# Side-chain requirements of a minibinder for a KTSC domain-containing protein

An exposed β-strand poses a particular chemical problem for a binder. Its backbone offers hydrogen bonds only to a partner held in the proper register, while the side chains around it must be accommodated in both shape and charge. The target here, a KTSC domain-containing protein from Hyphomicrobiales, presented strands bearing aliphatic and aromatic residues, bordered by acidic loops. Variants of an 86-residue minibinder were ranked against this site, each made from and compared with the running best. All structures and outcomes were computed, and none was confirmed by experiment.

Target sequence: MSIPDRELETSPLGGAITRDGQTVTVHIYRFAYTEDEWTLEVVGIDRSHIVWDETFESDLDAYEAFERAVAKDGIRSLTEDAPAGH

Starting binder sequence: NKKERPVRIIQDYLDGYILRAIPFPPDSPNKGKYRFVLYRVEDGKVRQLRKWLSSEDVEEIIKNNSGEEVDKLKELYRRVIAKINQ

Computed backbone of the complex, before any changes:
Amino acid sequence: MSIPDRELETSPLGGAITRDGQTVTVHIYRFAYTEDEWTLEVVGIDRSHIVWDETFESDLDAYEAFERAVAKDGIRSLTEDAPAGH
Amino acid sequence: NKKERPVRIIQDYLDGYILRAIPFPPDSPNKGKYRFVLYRVEDGKVRQLRKWLSSEDVEEIIKNNSGEEVDKLKELYRRVIAKINQ
């Protein structure tokens, strides 16, 4: 069985974002050439990878979910200091 | 709130391939298990090759197929499983 491949499209709303002295990279992406919902992923400087279980109808919705997570739990919840690491 | 469930993932990279392991939630019947996603990185682009694979799916792909991509998947799977068990 061959493994089919599909290109990913990335949103320009993502990028490196610094809050409270911590920098993460926000990735917002979906399969290219589709109308699929968007996936939100955040990569910390410690190379932690956080992915939301949900998809988002728009890339803006995904970005706002990132902002809500930062507002609720702080940017450190998305880095190596997060309790989920245990 | 299920719509905003960030999840810490485990992954590794080998020769332009990324294998990612995404844990099921702790309140799931599948807690302690993982979903696997295989990506190809080429010319600065990321392509998703396969999504929502169980461990059994990955092992079956490795058993029933051959080639460079399968050889990379096999080694990546070994590495990711080792990280999971650390």
């Amino acid at each position: 069985m061959s493994i089919p491949d599909r290109e990913l499209e990335t949103s320009p709303l993502g990028g490196a974002i610094t809050r409270d002295g911590q920098t993460v990279t926000v990735h917002i992406y979906r399969f290219a050439y589709t109308e699929d919902e968007w996936t939100l992923e955040v990569v910390g400087i410690d190379r932690s990878h956080i992915v939301w279980d949900e998809t988002f109808e728009s890339d803006l919705d995904a970005y706002e979910a990132f902002e809500r997570a930062v507002a609720k739990d702080g940017i450190r919840s998305l880095t190596e200091d997060a309790p989920a690491g245990h | 709130n299920k719509k905003e469930r960030p999840v810490r993932i485990i992954q590794d990279y080998l020769d332009g391939y990324i294998l990612r392991a995404i844990p099921f939630p702790p309140d799931s019947p599948n807690k302690g298990k993982y979903r696997f996603v295989l990506y190809r990185v080429e010319d600065g682009k990321v392509r998703q090759l396969r999504k929502w694979l169980s461990s059994e799916d990955v092992e079956e792909i490795i058993k029933n197929n051959s080639g460079e991509e399968v050889d990379k998947l096999k080694e990546l799977y070994r590495r990711v499983i080792a990280k999971i068990n650390q």

1. The first candidate carried Arg8Lys/Leu49Ile. Binder Arg8, in the first strand, lay against target Ile50 and hydrogen-bonded to the backbone of target Thr79, while binder Leu49, in the fifth strand, touched target Asp5. For this pair, predicted binding to the target was lower. No reliable bound arrangement emerged. Lysine keeps the charge of arginine but lacks its broad hydrogen-bonding group, which may have mattered, although the substitutions were not separated.

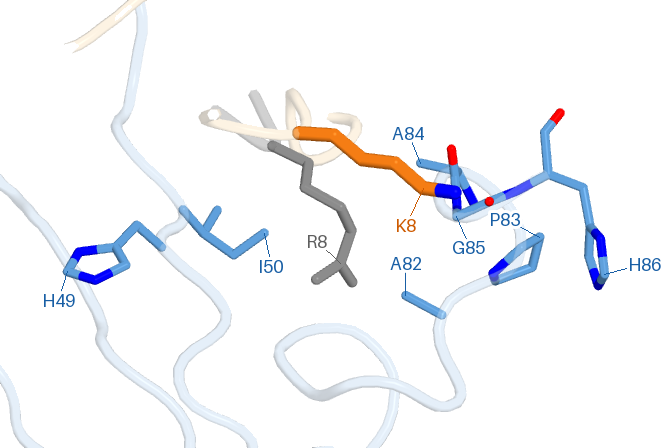
Arg8Lys laid onto the earlier design's pose near target His49 and Ile50, with the old side chain in gray, the new one in orange and target residues in blue. In every panel, a dashed line is a polar contact in that particular model; the text counts only contacts that most of the models share.

2. Lys2Asp/Ile9Leu altered two loop positions. Binder Lys2 only grazed target Glu54, whereas binder Ile9 paired its backbone with target His49 and rested against that residue and target Val51. Compared with the running best, the candidate was predicted to reduce affinity. Its placement was uncertain, so neither an added acid near target Glu54 nor altered branching at position 9 could be established as the cause.

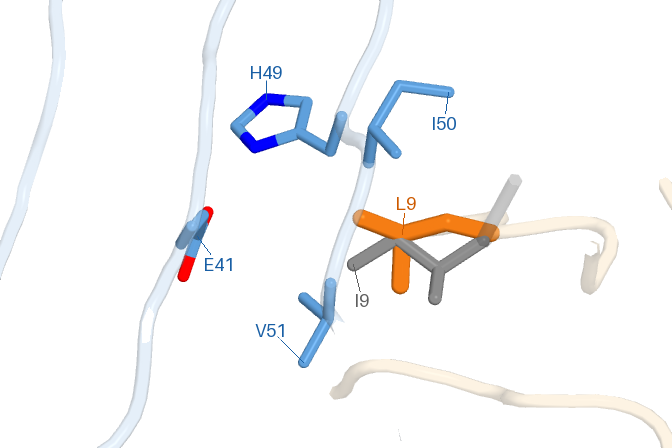
Ile9Leu superimposed on the earlier pose, with target Glu41, His49, Ile50 and Val51.

3. In Glu4Tyr/Asn64Asp, the first substitution replaced a loop glutamate that formed a salt bridge with target Arg68 and a backbone hydrogen bond with target Glu54. Binder Asn64, in the first helix, had no persistent target contact. The modelled interaction between the target and this variant suffered, and its geometry was unresolved. Position 4 was the likelier source, since it lay at the interface, where an aromatic ring may have fitted poorly.

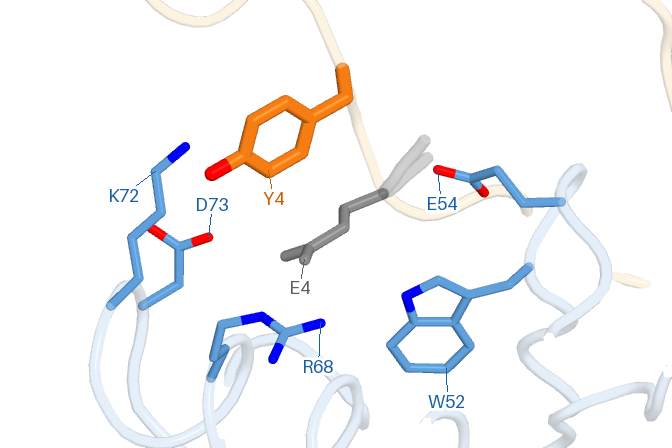
Glu4Tyr superimposed on the earlier pose, near target Trp52, Glu54 and Arg68.

4. Glu4Ala/Ile9Val shortened both the binder glutamate that paired with target Arg68 and the isoleucine that touched target His49 and Val51. The predicted effect on affinity was beneficial, and this candidate became the running best. Binder Ala4 settled against target Trp52, Glu54 and Phe56, while Val9 kept the contacts of isoleucine. Binder Asn1 gained hydrogen bonds to target Glu54 and the Thr55 backbone, although binder Arg5 lost some contacts and Gln11 lost its hydrogen bond to target His49. A methyl group plausibly let the loop approach the aromatic patch more closely, but the credit belonged to the pair.

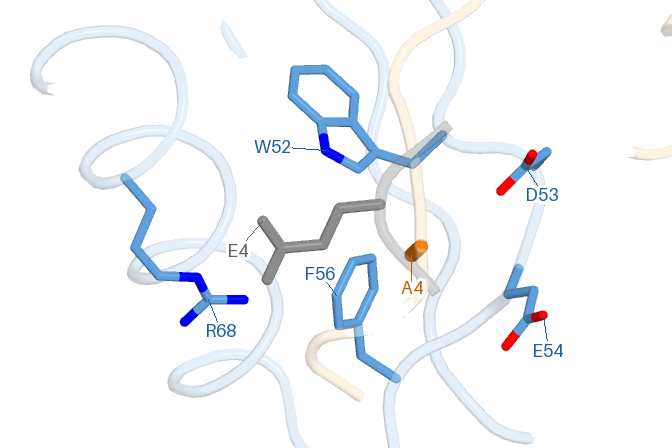
Glu4Ala with target Trp52, Glu54, Phe56 and Arg68.

5. Ala4Arg placed a long cationic side chain where the binder's alanine met target Trp52, Glu54 and Phe56. The substitution was predicted to destabilize the complex greatly. No dependable contacts could be assigned, but the result suggested that fit mattered more here than any attraction to the neighbouring acidic residues of the target.

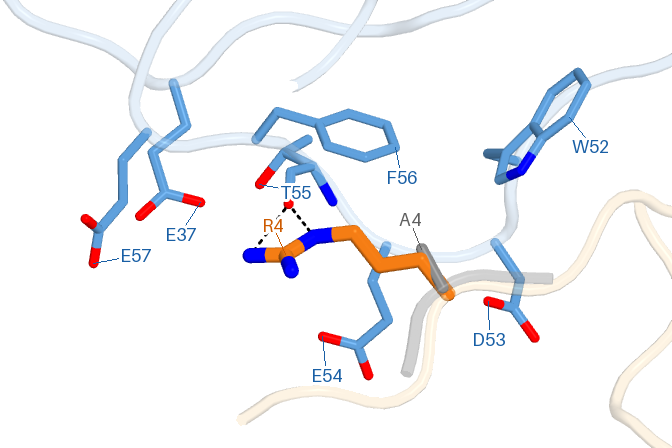
Ala4Arg with target Trp52, Asp53, Glu54 and Phe56.

6. Pro6Leu replaced the first-strand proline that lay against target Trp52. Carrying it, the binder was expected to bind far worse than the running best, and it could not be placed with confidence. Proline restricts its own backbone and offers a compact ring to aromatic side chains. Leucine, although hydrophobic, presumably reproduced neither property.

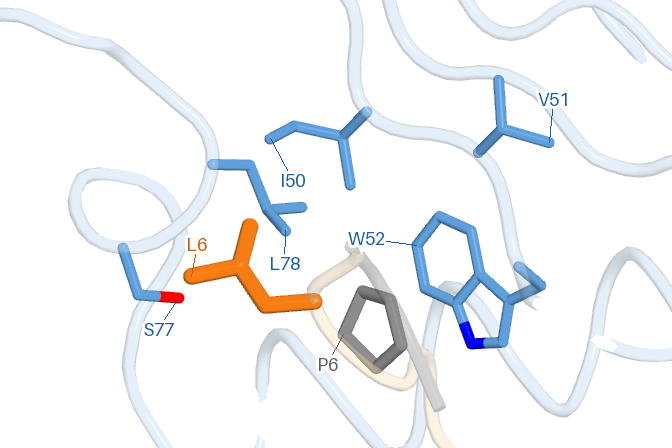
Pro6Leu superimposed on the earlier pose, near target Ile50, Trp52 and Leu78.

7. Gln11Asn removed a methylene group from a second-strand residue that touched target His49. For this substitution, computed binding was lower. Binder Asn11 made no lasting contact with the target, which suggested that the amide needed the reach of glutamine to meet the histidine.

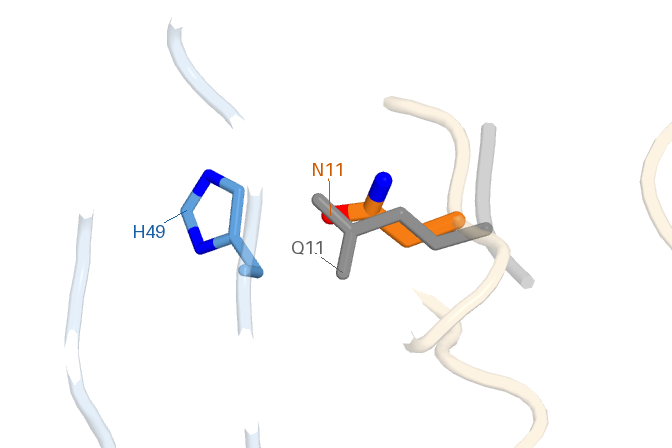
Gln11Asn with target His49.

8. Lys2His/Ala4Gln changed the binder lysine that now brushed target Arg68, together with the alanine seated against target Trp52, Glu54 and Phe56. Relative to the running best, the pair was predicted to reduce affinity sharply. The bound geometry was uncertain. Crowding by glutamine would agree with the result for arginine at position 4, though a contribution from His2 could not be excluded.

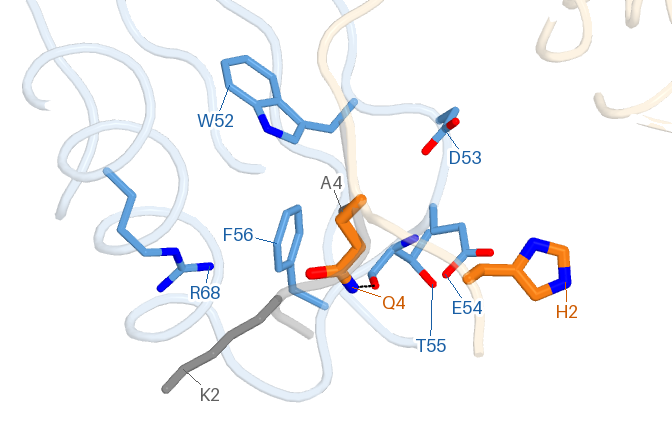
Lys2His/Ala4Gln with target Trp52, Glu54, Phe56 and Arg68.

9. Arg20Trp replaced a third-strand arginine that formed a salt bridge with target Glu41 and a hydrogen bond with target His49. The predicted interaction with the target benefited, and the substitution was carried forward. Binder Trp20 lay across target Glu41, His49 and Val51. The binder's Val7, Ile22 and Trp52 also gained contact with target Val51, while its Leu38 and Leu49 left target Ile3. A larger nonpolar cluster around target Val51 apparently outweighed the lost polar interactions in this background.

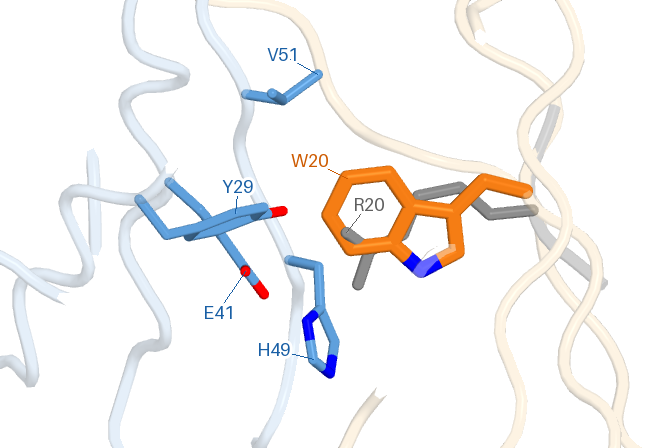
Arg20Trp with target Tyr29, Glu41, His49 and Val51.

10. Ala4Glu/Lys51Glu introduced acids at the binder alanine adjoining target Trp52, Glu54 and Phe56 and at a fifth-strand lysine that scarcely reached target Phe31. The expected effect on affinity was strongly detrimental, and no trustworthy arrangement was obtained. Glutamate at position 4 had been accommodated in the starting design, so it was not forbidden there, but its return probably sacrificed the close fit of alanine. This candidate alone could not apportion the loss.

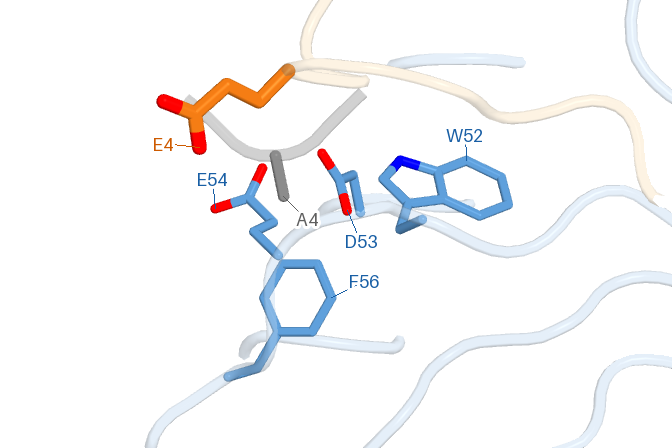
Ala4Glu with target Trp52, Asp53, Glu54 and Phe56.

11. Pro6Trp/Arg8Lys altered the first strand. In the running best, binder Pro6 touched target Trp52 and Leu78, while binder Arg8 lay against target Ile50 and Asp81 and hydrogen-bonded to target Ser48 and the Glu80 backbone. The pair greatly destabilized the modelled complex, leaving its contacts undefined. Both positions had been changed in earlier unfavourable candidates, and loss of either the proline ring or the guanidinium group could have contributed.

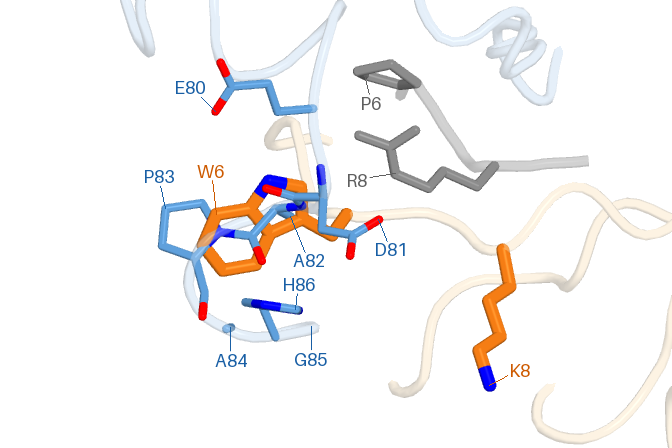
Pro6Trp/Arg8Lys superimposed on the earlier pose, with target residues Glu80 to His86.

12. Val7Met/Arg47His involved the first and fifth strands. Binder Val7 paired its backbone with target Val51 and touched both that residue and target Asp53, while binder Arg47 rested against target Arg6. With these substitutions, the binder was predicted to bind about as well as the running best, which was retained. Met7 kept the backbone pairing without the side-chain contacts, and His47 hydrogen-bonded to target Asp5. Binder Arg35 gained contact with target Asp53 as binder Trp52 lost target Val51, so gains and losses may have cancelled.

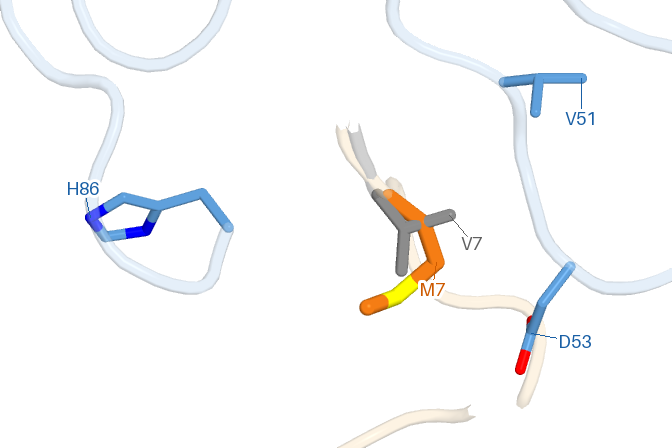
Val7Met with target Val51, Asp53 and His86.

13. Pro6Ile/Val46Phe replaced the proline adjoining target Trp52 and Leu78 and a fifth-strand valine then in marginal contact with target Leu8. For this candidate, predicted binding was much lower, and no clear binding mode emerged. The β-branched isoleucine, usually well suited to strands, appeared to be no substitute for proline, although the bulk of Phe46 may also have been costly.

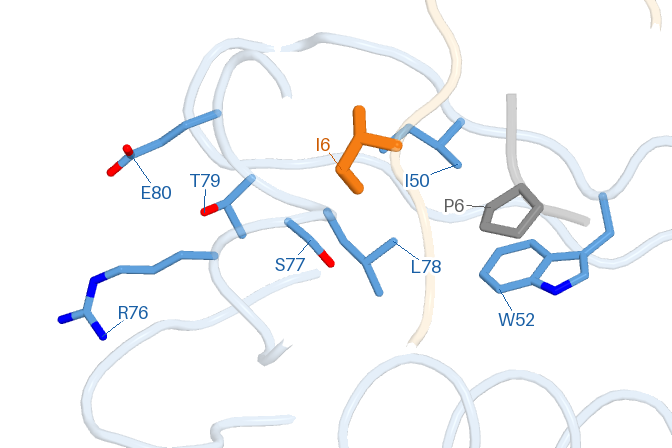
Pro6Ile superimposed on the earlier pose, near target Ile50, Trp52 and Leu78.

14. Trp20Arg/Lys51Glu removed the binder tryptophan spanning target Glu41, His49 and Val51 and reversed the charge of the binder lysine that skimmed target Phe31. Compared with the running best, the pair was predicted to enhance affinity greatly, and both substitutions were kept. Arg20 recovered its salt bridge with target Glu41, while Glu51 had no stable target contact. Binder Val46 gained backbone pairing and packing with target Leu8, and binder Gln11 again met target His49, although binder Val7 and Arg8 lost some contacts. This sequence differed from candidate 4 only by Lys51Glu, which pointed to that substitution as the source of the gain and did not show arginine to be superior to tryptophan. Its action was presumably indirect, perhaps through the seating of the fifth strand.

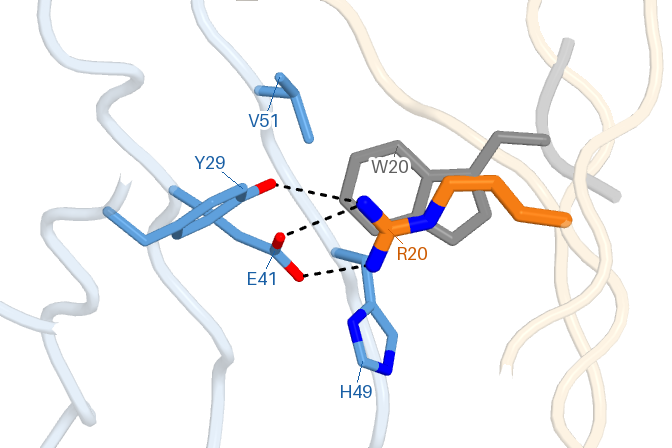
Trp20Arg with target Tyr29, Glu41, His49 and Val51.

15. Asp43Lys/Val46Pro changed a binder loop residue with no regular target contact and the valine now paired with target Leu8. The computed interaction between the target and this variant suffered severely. Lys43 remained out of contact, and Pro46 only grazed target Leu8. Binder Val7 also lost contact with target Asp53, and binder Gln11 its hydrogen bond to target His49. Proline lacks an amide hydrogen, so disrupted strand pairing was the likeliest explanation, though it was not tested alone.

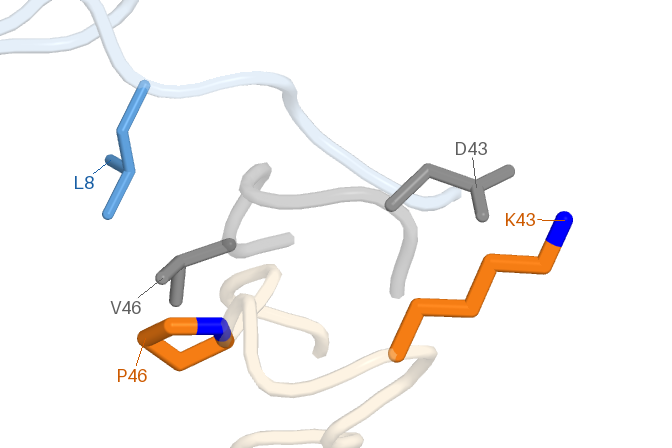
Asp43Lys/Val46Pro with target Leu8.

16. Ala4Glu/Gln11Leu replaced the alanine facing target Trp52, Glu54 and Phe56 and the glutamine that touched and hydrogen-bonded to target His49. The predicted effect on affinity was highly detrimental. The complex could not be modelled reliably, but either change offered a plausible cause, since glutamate brought bulk and charge beside an acidic loop and the leucine side chain could not form hydrogen bonds.

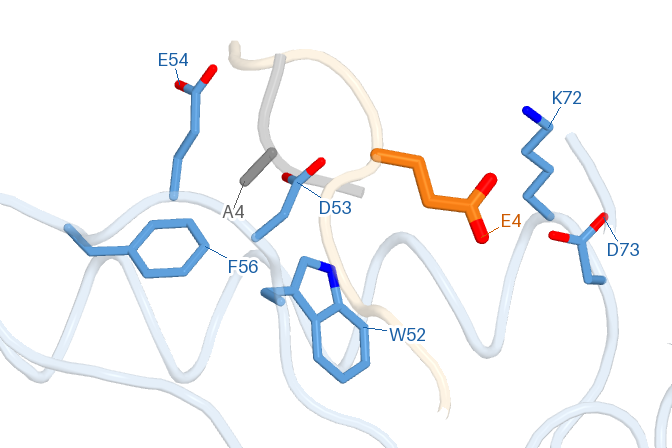
Ala4Glu superimposed on the earlier pose, near target Trp52, Asp53, Glu54 and Phe56.

17. Pro6Arg/Lys45Gly exchanged the proline resting on target Trp52 and a fifth-strand lysine in slight contact with target Glu7. The pair was predicted to destabilize the complex markedly, and the binder's position was left uncertain. The result agreed with the other replacements of Pro6, although glycine might also have loosened the strand next to binder Val46.

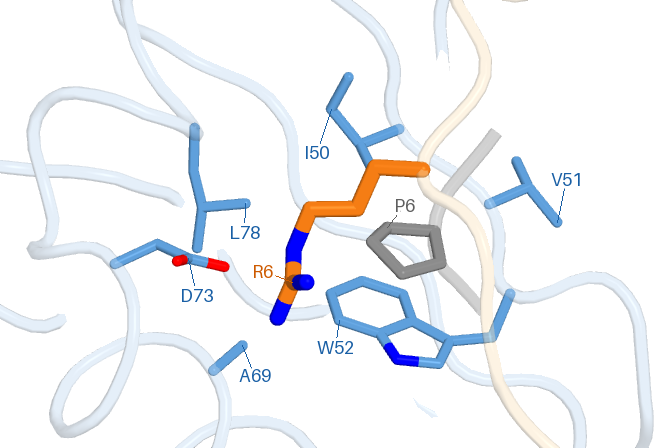
Pro6Arg superimposed on the earlier pose, near target Ile50, Val51, Trp52 and Leu78.

18. Arg5Glu/Arg8Gln replaced a loop arginine whose backbone hydrogen-bonded to target Asp53 and the first-strand arginine lying against target Ile50. Carrying both changes, the binder was expected to bind far worse than the running best. Glu5 preserved the backbone bonds, and Gln8 kept its contact with target Ile50 while adding a hydrogen bond to target Asp81. Binder Asn1, however, lost its hold on target Glu54 and Thr55. Contacts at the substituted positions did not explain so large a loss, which may have arisen from making this segment more negative beside an acidic surface.

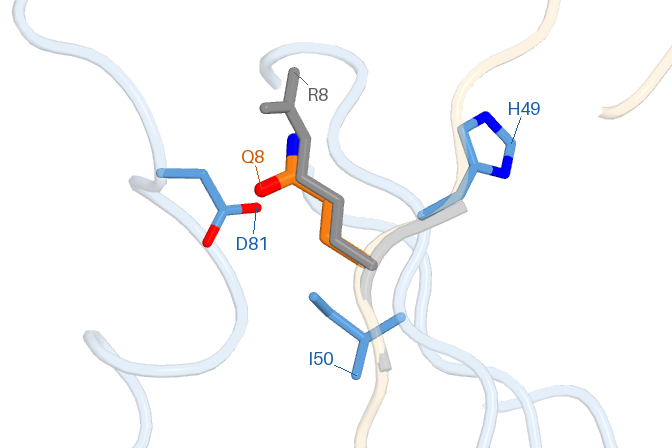
Arg8Gln with target His49, Ile50 and Asp81.

Candidate 14 was the best design overall, with predicted binding far better than that of the start. Its net substitutions were Glu4Ala/Ile9Val/Lys51Glu, position 20 having returned to arginine.

Final binder sequence: NKKARPVRVIQDYLDGYILRAIPFPPDSPNKGKYRFVLYRVEDGKVRQLREWLSSEDVEEIIKNNSGEEVDKLKELYRRVIAKINQ

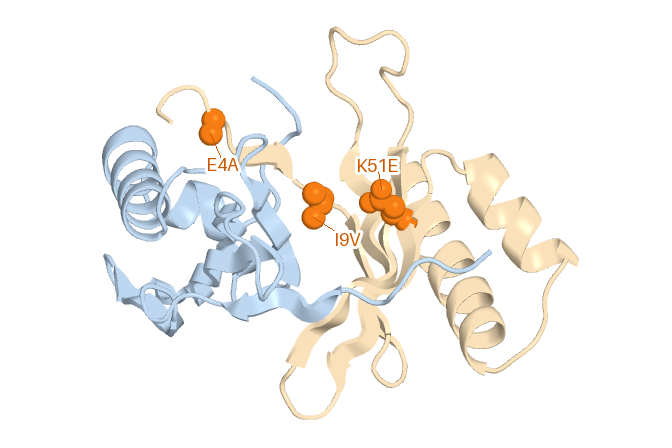
The whole final complex, with the target in pale blue, the binder in pale orange and the side chains that differ from the start as orange spheres.

Taken together, the predictions favoured a binder that paired its backbone with two stretches of the target. Binder Arg5, Val7 and Val9 ran along target Asp53, Val51 and His49, while binder Val46 and Gln48 met target Leu8 and Arg6. Around this framework, the preferred side chains were a small alanine at position 4 against target Trp52 and Phe56, proline at position 6 against target Trp52, and a glutamine at position 11 long enough to reach target His49. Position 20 could use either arginine, to pair with target Glu41, or tryptophan, which covered target Val51 and ranked higher in the only direct comparison. Glutamate was preferred to lysine at binder position 51 despite making no steady contact, and positions 7 and 47 tolerated methionine and histidine when these were introduced together.

The predictions disfavoured long or bulky residues at position 4, every tested replacement of Pro6, and shortening of Gln11. On the less direct evidence of paired substitutions, they also favoured keeping the arginines at positions 5 and 8 near the target's acidic loops, and avoiding proline at position 46, where the backbone paired with the target.